The starting design is an antibody Fv that sits against helices and adjoining loops of a Fur family peroxide stress response transcriptional regulator from Geovibrionaceae. All structures here are computed models, and the changes in binding estimated from them have not been tested at the bench.

Target: MYNVEHILRSHGLRATAQRLLICGEILDAGHIDIDTLYTRLKKKIISLSLATVYKNIHSLMEAGIVSELNVEGKKTLYELNIHQHIHHICDNCGKIEDLHIETEDVREKIASLSGRNIIGCKITVYGKCSDCA

Starting design: VH: EVQLVQSGAEVKKPGASVKVSCKASGYTFTSAFMHWVRQAPGQGLEWIGGIIPANGEAKYRRKFQGRVTMTADTSTSTVYMELSSLRSEDTAVYYCTRIDELSRDVGLDYWGQGTLVTVSS VL: DVQVTQSPSSLSASVGDRVTITCRSSQSLLDRDGDNDLSWYLHKPGKAPQLLIYGASNRASGVPDRFSGSGSGTDFTLTISSLQPEDFATYYCLQQFNFPYTFGQGTKVEIK

Binder residues carry the prefix H: (heavy chain) or L: (light chain) and are numbered sequentially along each chain; unprefixed residues belong to the target. H:Phe33, H:Ile52, H:Ala54 and H:Asn55 cover a nonpolar helical patch formed by Ala17, Leu20 and Leu21, while H:Glu101 lies at the start of that helix. L:Arg32 runs along the loop at Gly12 and Leu13, and CDR-L3 rests on Glu5, Arg9 and Gly12. Salt bridges join L:Asp33 to Arg19, and both L:Asp37 and H:Asp105 to Arg14. Each mutant is built on and compared with the current lead, initially this design.

The mutant L:F99L gives a large predicted loss. In CDR-L3, L:Phe99 lies against Glu5, whereas the leucine version has no reliable placement on the target. A flat ring may cover this helix surface better than a smaller, branched side chain.

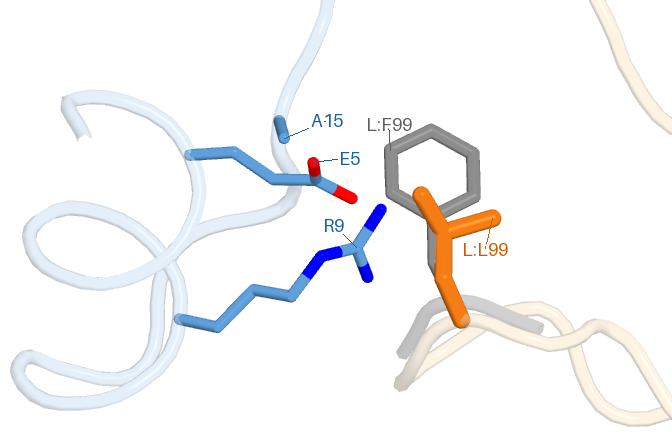
L:F99L beside Glu5, Arg9 and Ala15, with the old side chain gray, the new one orange and target residues blue. Dashes in these pictures mark polar contacts in a single prediction; the description keeps to bonds found in a majority of the models.

Together, H:L102D and L:D37N are expected to enhance affinity. In CDR-H3, H:Leu102 only grazes Gln18, but the aspartate hydrogen-bonds to Ser47, suggesting that a polar group suits this spot. In CDR-L1, L:Asn37 gives up the salt bridge to Arg14 and keeps only marginal contact. Elsewhere, H:Lys59 gains a salt bridge to Glu5, H:Thr28 meets Ser47 and L:Phe97 meets Leu13. Neither edit can be credited alone, and both pass into the current lead.

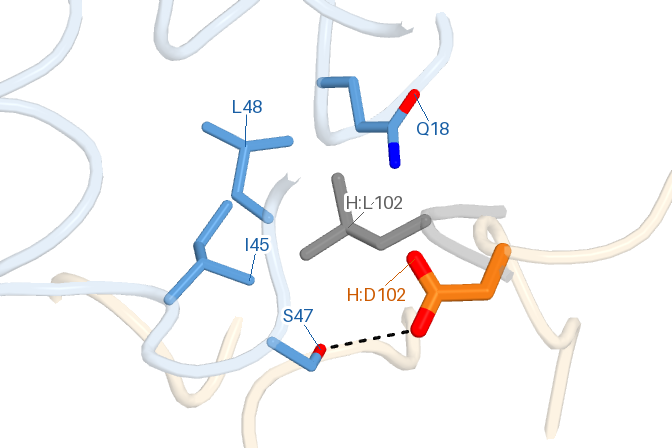
H:L102D with target residues Gln18, Ile45, Ser47 and Leu48.

Combining H:E101G with the reversion L:D37N brings a large predicted loss. H:Glu101 of CDR-H3 lies against Thr16, Ala17 and Gln18 and hydrogen-bonds to the backbone of the latter two, a role glycine has no side chain to fill. Restoring the acid near Arg14 does not rescue the mutant, whose model is too uncertain to show new contacts.

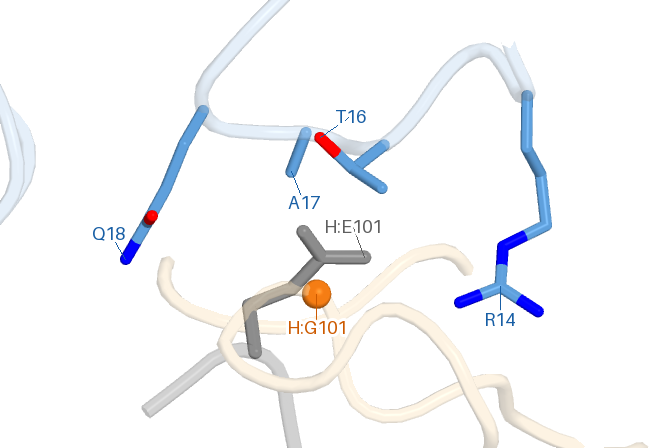
H:E101G with target residues Arg14, Thr16, Ala17 and Gln18.

The CDR-L1 pair L:D31T and L:D33W is expected to reduce affinity sharply. L:Asp31 brushes Gly12 and Arg14, and L:Asp33 pairs with Arg19. No dependable complex emerges for the mutant. Removing acids beside these arginines is a plausible cause, as is the bulk of tryptophan, but the effects cannot be separated.

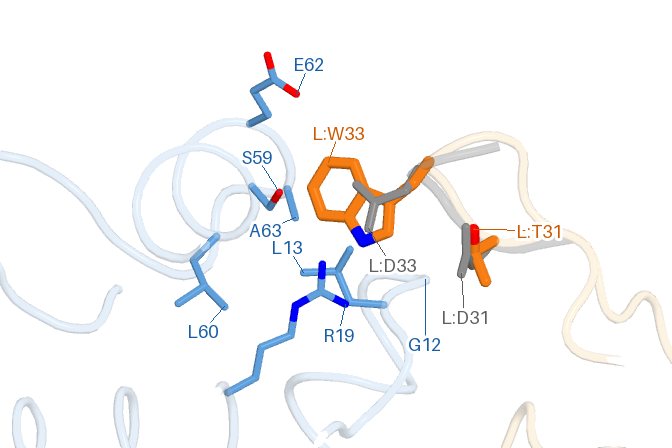
L:D31T and L:D33W laid onto the earlier design's pose, with target residues including Gly12, Leu13, Arg19 and Ser59.

A large predicted loss follows H:I52F. The CDR-H2 isoleucine nestles among Ala17, Leu20 and Leu21, and with phenylalanine the binding arrangement becomes uncertain. Both side chains are hydrophobic, so size and shape probably matter here: a longer, rigid ring may not fit the same space.

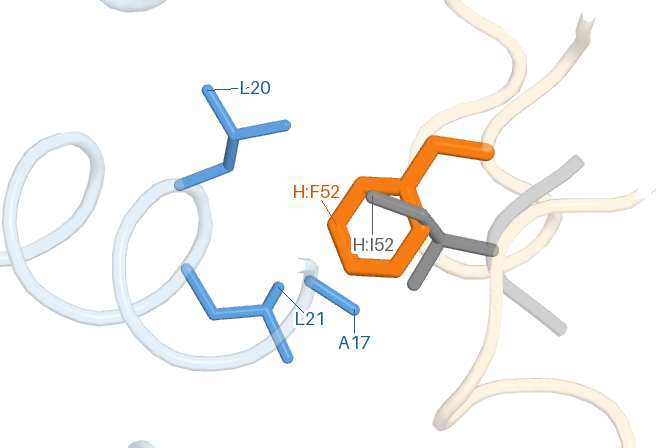
H:I52F with target residues Ala17, Leu20 and Leu21.

The mutant carrying H:N55Q and L:D31Q shows a large predicted loss. H:Asn55 rests on Leu21, while L:Asp31 sits at the margin of the interface near Gly12 and Arg14. Both edits lengthen a side chain, and the second also removes a negative charge. Either could be responsible, and neither glutamine can be placed reliably.

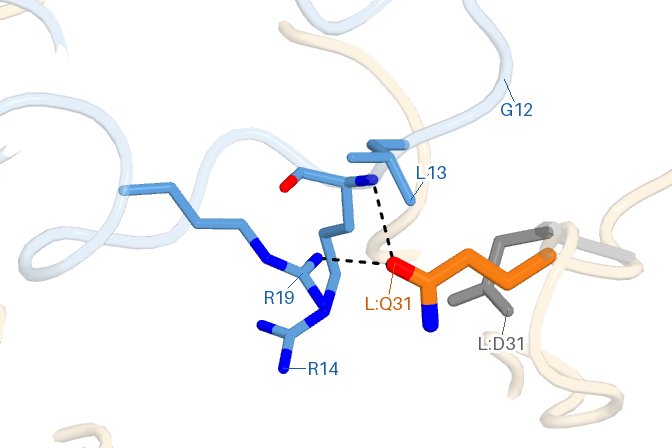
L:D31Q with target residues Gly12, Leu13, Arg14 and Arg19.

On its own, H:E101G is expected to reduce affinity greatly. The complex again cannot be modeled with confidence, so this edit suffices for a loss without L:D37N. Acidic side chains often suit the exposed backbone amides at the start of a helix, as at Ala17 and Gln18. Glycine forfeits that pairing and the packing against Thr16, and may also loosen CDR-H3.

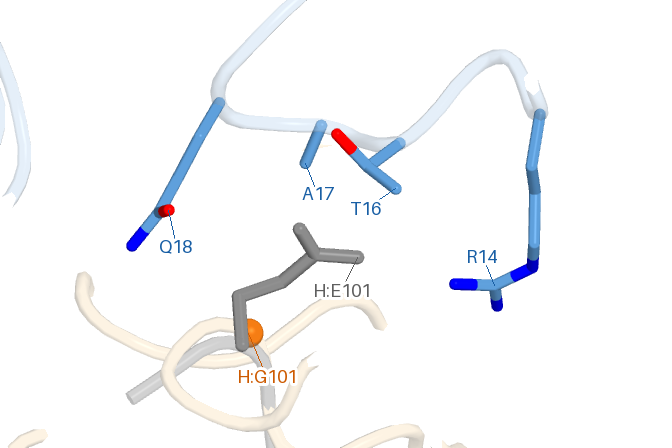
H:E101G laid onto the earlier design's pose, with target residues Arg14, Thr16, Ala17 and Gln18.

With L:R32S, the predicted loss is large. In the current lead, this CDR-L1 arginine hydrogen-bonds to the backbone of His11, pairs backbone to backbone with Gly12 and leans on Ala63. Serine could in principle keep the backbone pairing, yet the mutant has no well-defined position, which suggests that the long side chain's reach matters.

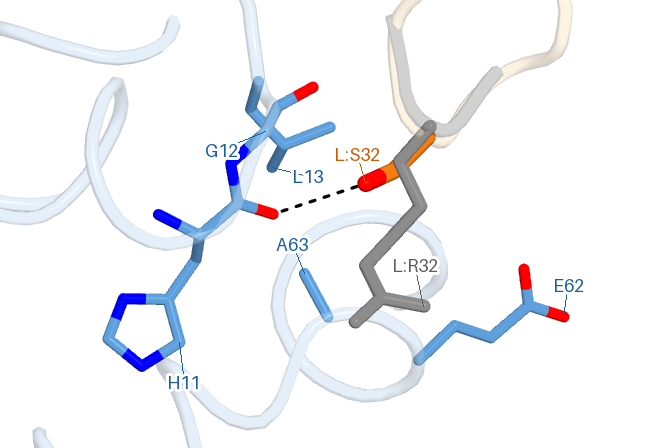
L:R32S with target residues His11, Gly12, Leu13, Glu62 and Ala63.

H:N55L is expected to reduce affinity substantially. Leucine might seem a natural partner for Leu21, which H:Asn55 touches, but no trustworthy complex results. That contact does not explain the loss; asparagine may instead help to shape the CDR-H2 turn, which would also fit the glutamine mutant.

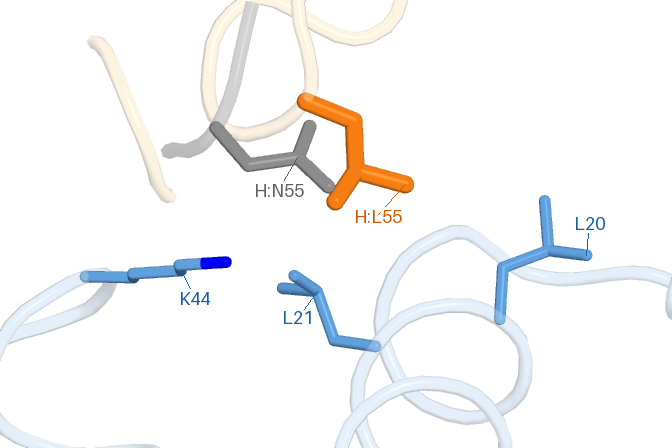
H:N55L with target residues Leu20, Leu21 and Lys44.

L:F99L, now made alongside the retained H:L102D and L:D37N, again gives a large predicted loss. L:Phe99 still rests on Glu5 in the current lead, and leucine again leaves the interface unresolved. The preference for the ring holds in both backgrounds.

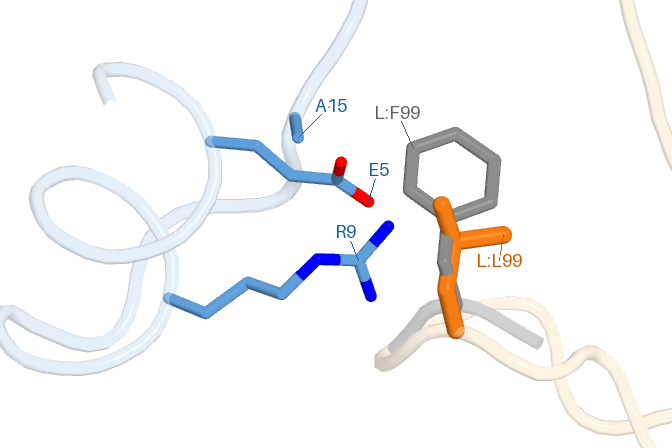
L:F99L with target residues Glu5, Arg9 and Ala15.

Pairing H:A54D with L:R32Y is expected to reduce affinity severely. H:Ala54 tucks against Leu21 and Lys44. Aspartate might pair with the lysine but would bring charge to a nonpolar patch, while tyrosine is unlikely to reproduce the bond from L:Arg32 to His11. The mutant's contacts are uncertain, so neither edit can be singled out.

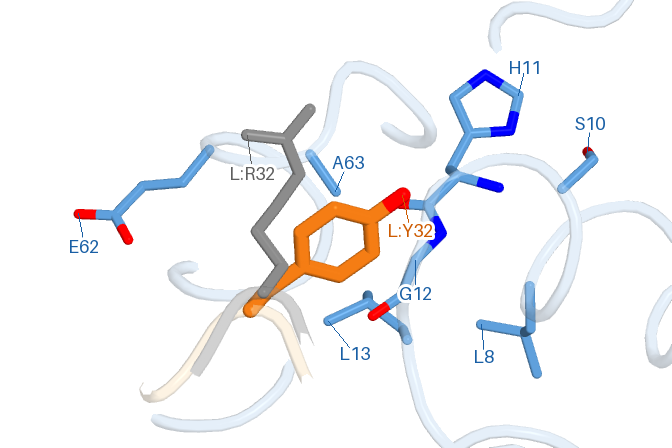
L:R32Y laid onto the earlier design's pose, with target residues including His11, Gly12, Leu13 and Ala63.

The edits L:N37W and L:Q96W produce a large predicted loss. L:Asn37 skims Arg14, and L:Gln96 of CDR-L3 hydrogen-bonds to it through its own backbone. The tryptophans cannot be positioned with confidence, but two bulky rings may crowd the space around this arginine.

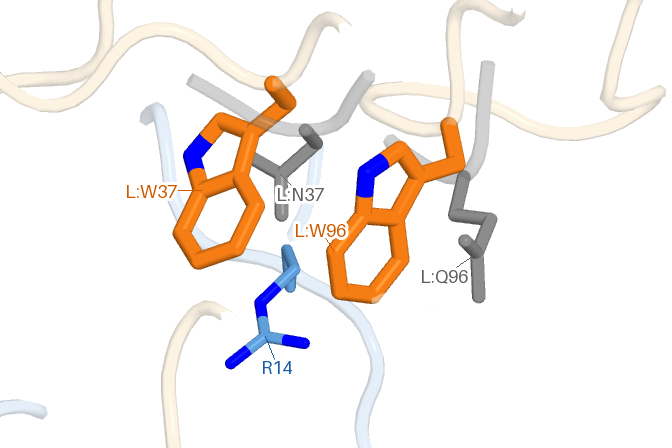
L:N37W and L:Q96W with target residue Arg14.

For H:A54W, the result is a large predicted loss. Alanine's close fit against Leu21 and Lys44 gives way to an ill-defined complex. There is probably little room beyond a methyl group here, a reading also compatible with the mutant containing H:A54D.

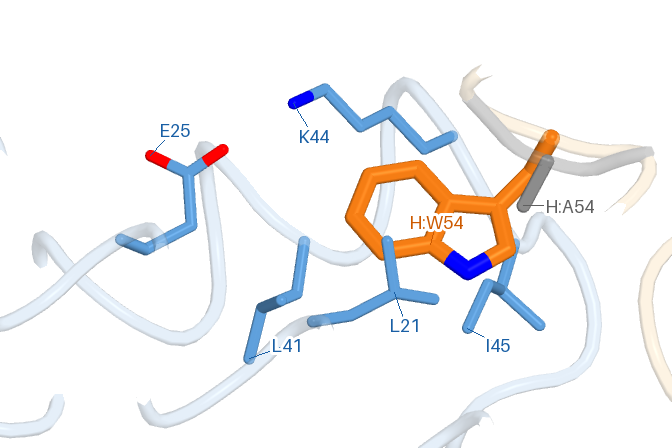
H:A54W laid onto the earlier design's pose, with target residues Leu21, Glu25, Leu41, Lys44 and Ile45.

L:D33E is expected to enhance affinity. Glutamate keeps the aspartate's salt bridge to Arg19, and its extra methylene apparently lets it lie against Leu13 and hydrogen-bond to Ser59. Nearby, L:Arg32 settles onto Gly12. A close approach of like charges between H:Arg104 and Lys55 disappears, as does the contact of H:Val106 with Arg14. This mutant becomes the current lead.

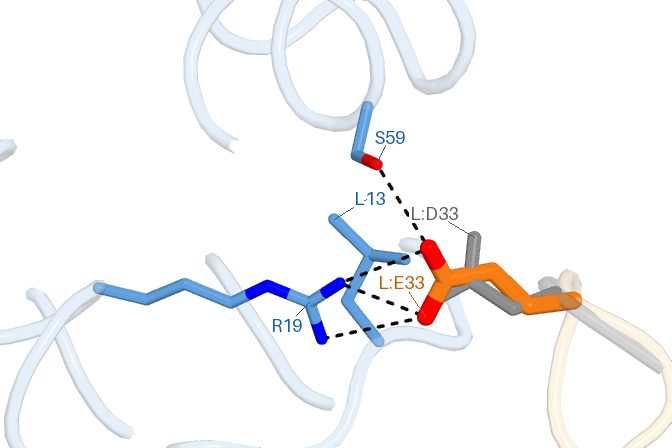
L:D33E with target residues Leu13, Arg19 and Ser59.

L:Q96D yields a predicted gain. In the current lead, L:Gln96 scarcely reaches Arg14, whereas aspartate makes both a backbone hydrogen bond and a salt bridge to it. H:Glu101 also gains a salt bridge to Arg14 while giving up its packing and hydrogen bond with Ala17, and L:Asn37 loses a hydrogen bond to Arg14. Better charge pairing around the arginine seems to outweigh these losses, and the edit is kept.

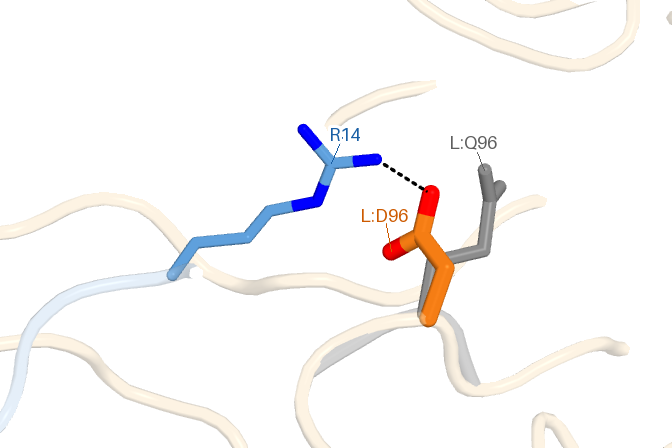
L:Q96D with target residue Arg14.

The best design of the series carries H:L102D, L:D33E, L:D37N and L:Q96D. It shows a large predicted gain over the start, although its interface is modeled with only moderate confidence. In this model, H:Asp102 hydrogen-bonds to Gln18 rather than Ser47.

Final design: VH: EVQLVQSGAEVKKPGASVKVSCKASGYTFTSAFMHWVRQAPGQGLEWIGGIIPANGEAKYRRKFQGRVTMTADTSTSTVYMELSSLRSEDTAVYYCTRIDEDSRDVGLDYWGQGTLVTVSS VL: DVQVTQSPSSLSASVGDRVTITCRSSQSLLDREGDNNLSWYLHKPGKAPQLLIYGASNRASGVPDRFSGSGSGTDFTLTISSLQPEDFATYYCLQDFNFPYTFGQGTKVEIK

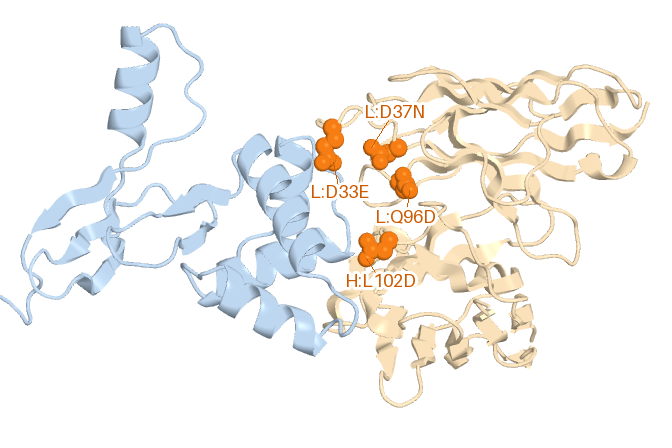
The final complex, with the target pale blue, the binder pale orange and side chains that differ from the start as orange spheres.

The predictions favor a binder that meets the target's arginines with well-placed acids: L:Glu33 for Arg19, and L:Asp96 with H:Glu101 for Arg14. Placement appears to matter as well as charge, since neutral L:Asn37 is favored in combination with H:Asp102. Over Ala17, Leu20 and Leu21, the models prefer branched H:Ile52, small H:Ala54 and the short amide of H:Asn55. They also favor long L:Arg32 along the Gly12 loop and aromatic L:Phe99 against Glu5. They argue against placing large rings on the nonpolar patch or around Arg14 and Arg19, exchanging H:Asn55 for leucine, and shortening H:Glu101, L:Arg32 or L:Phe99.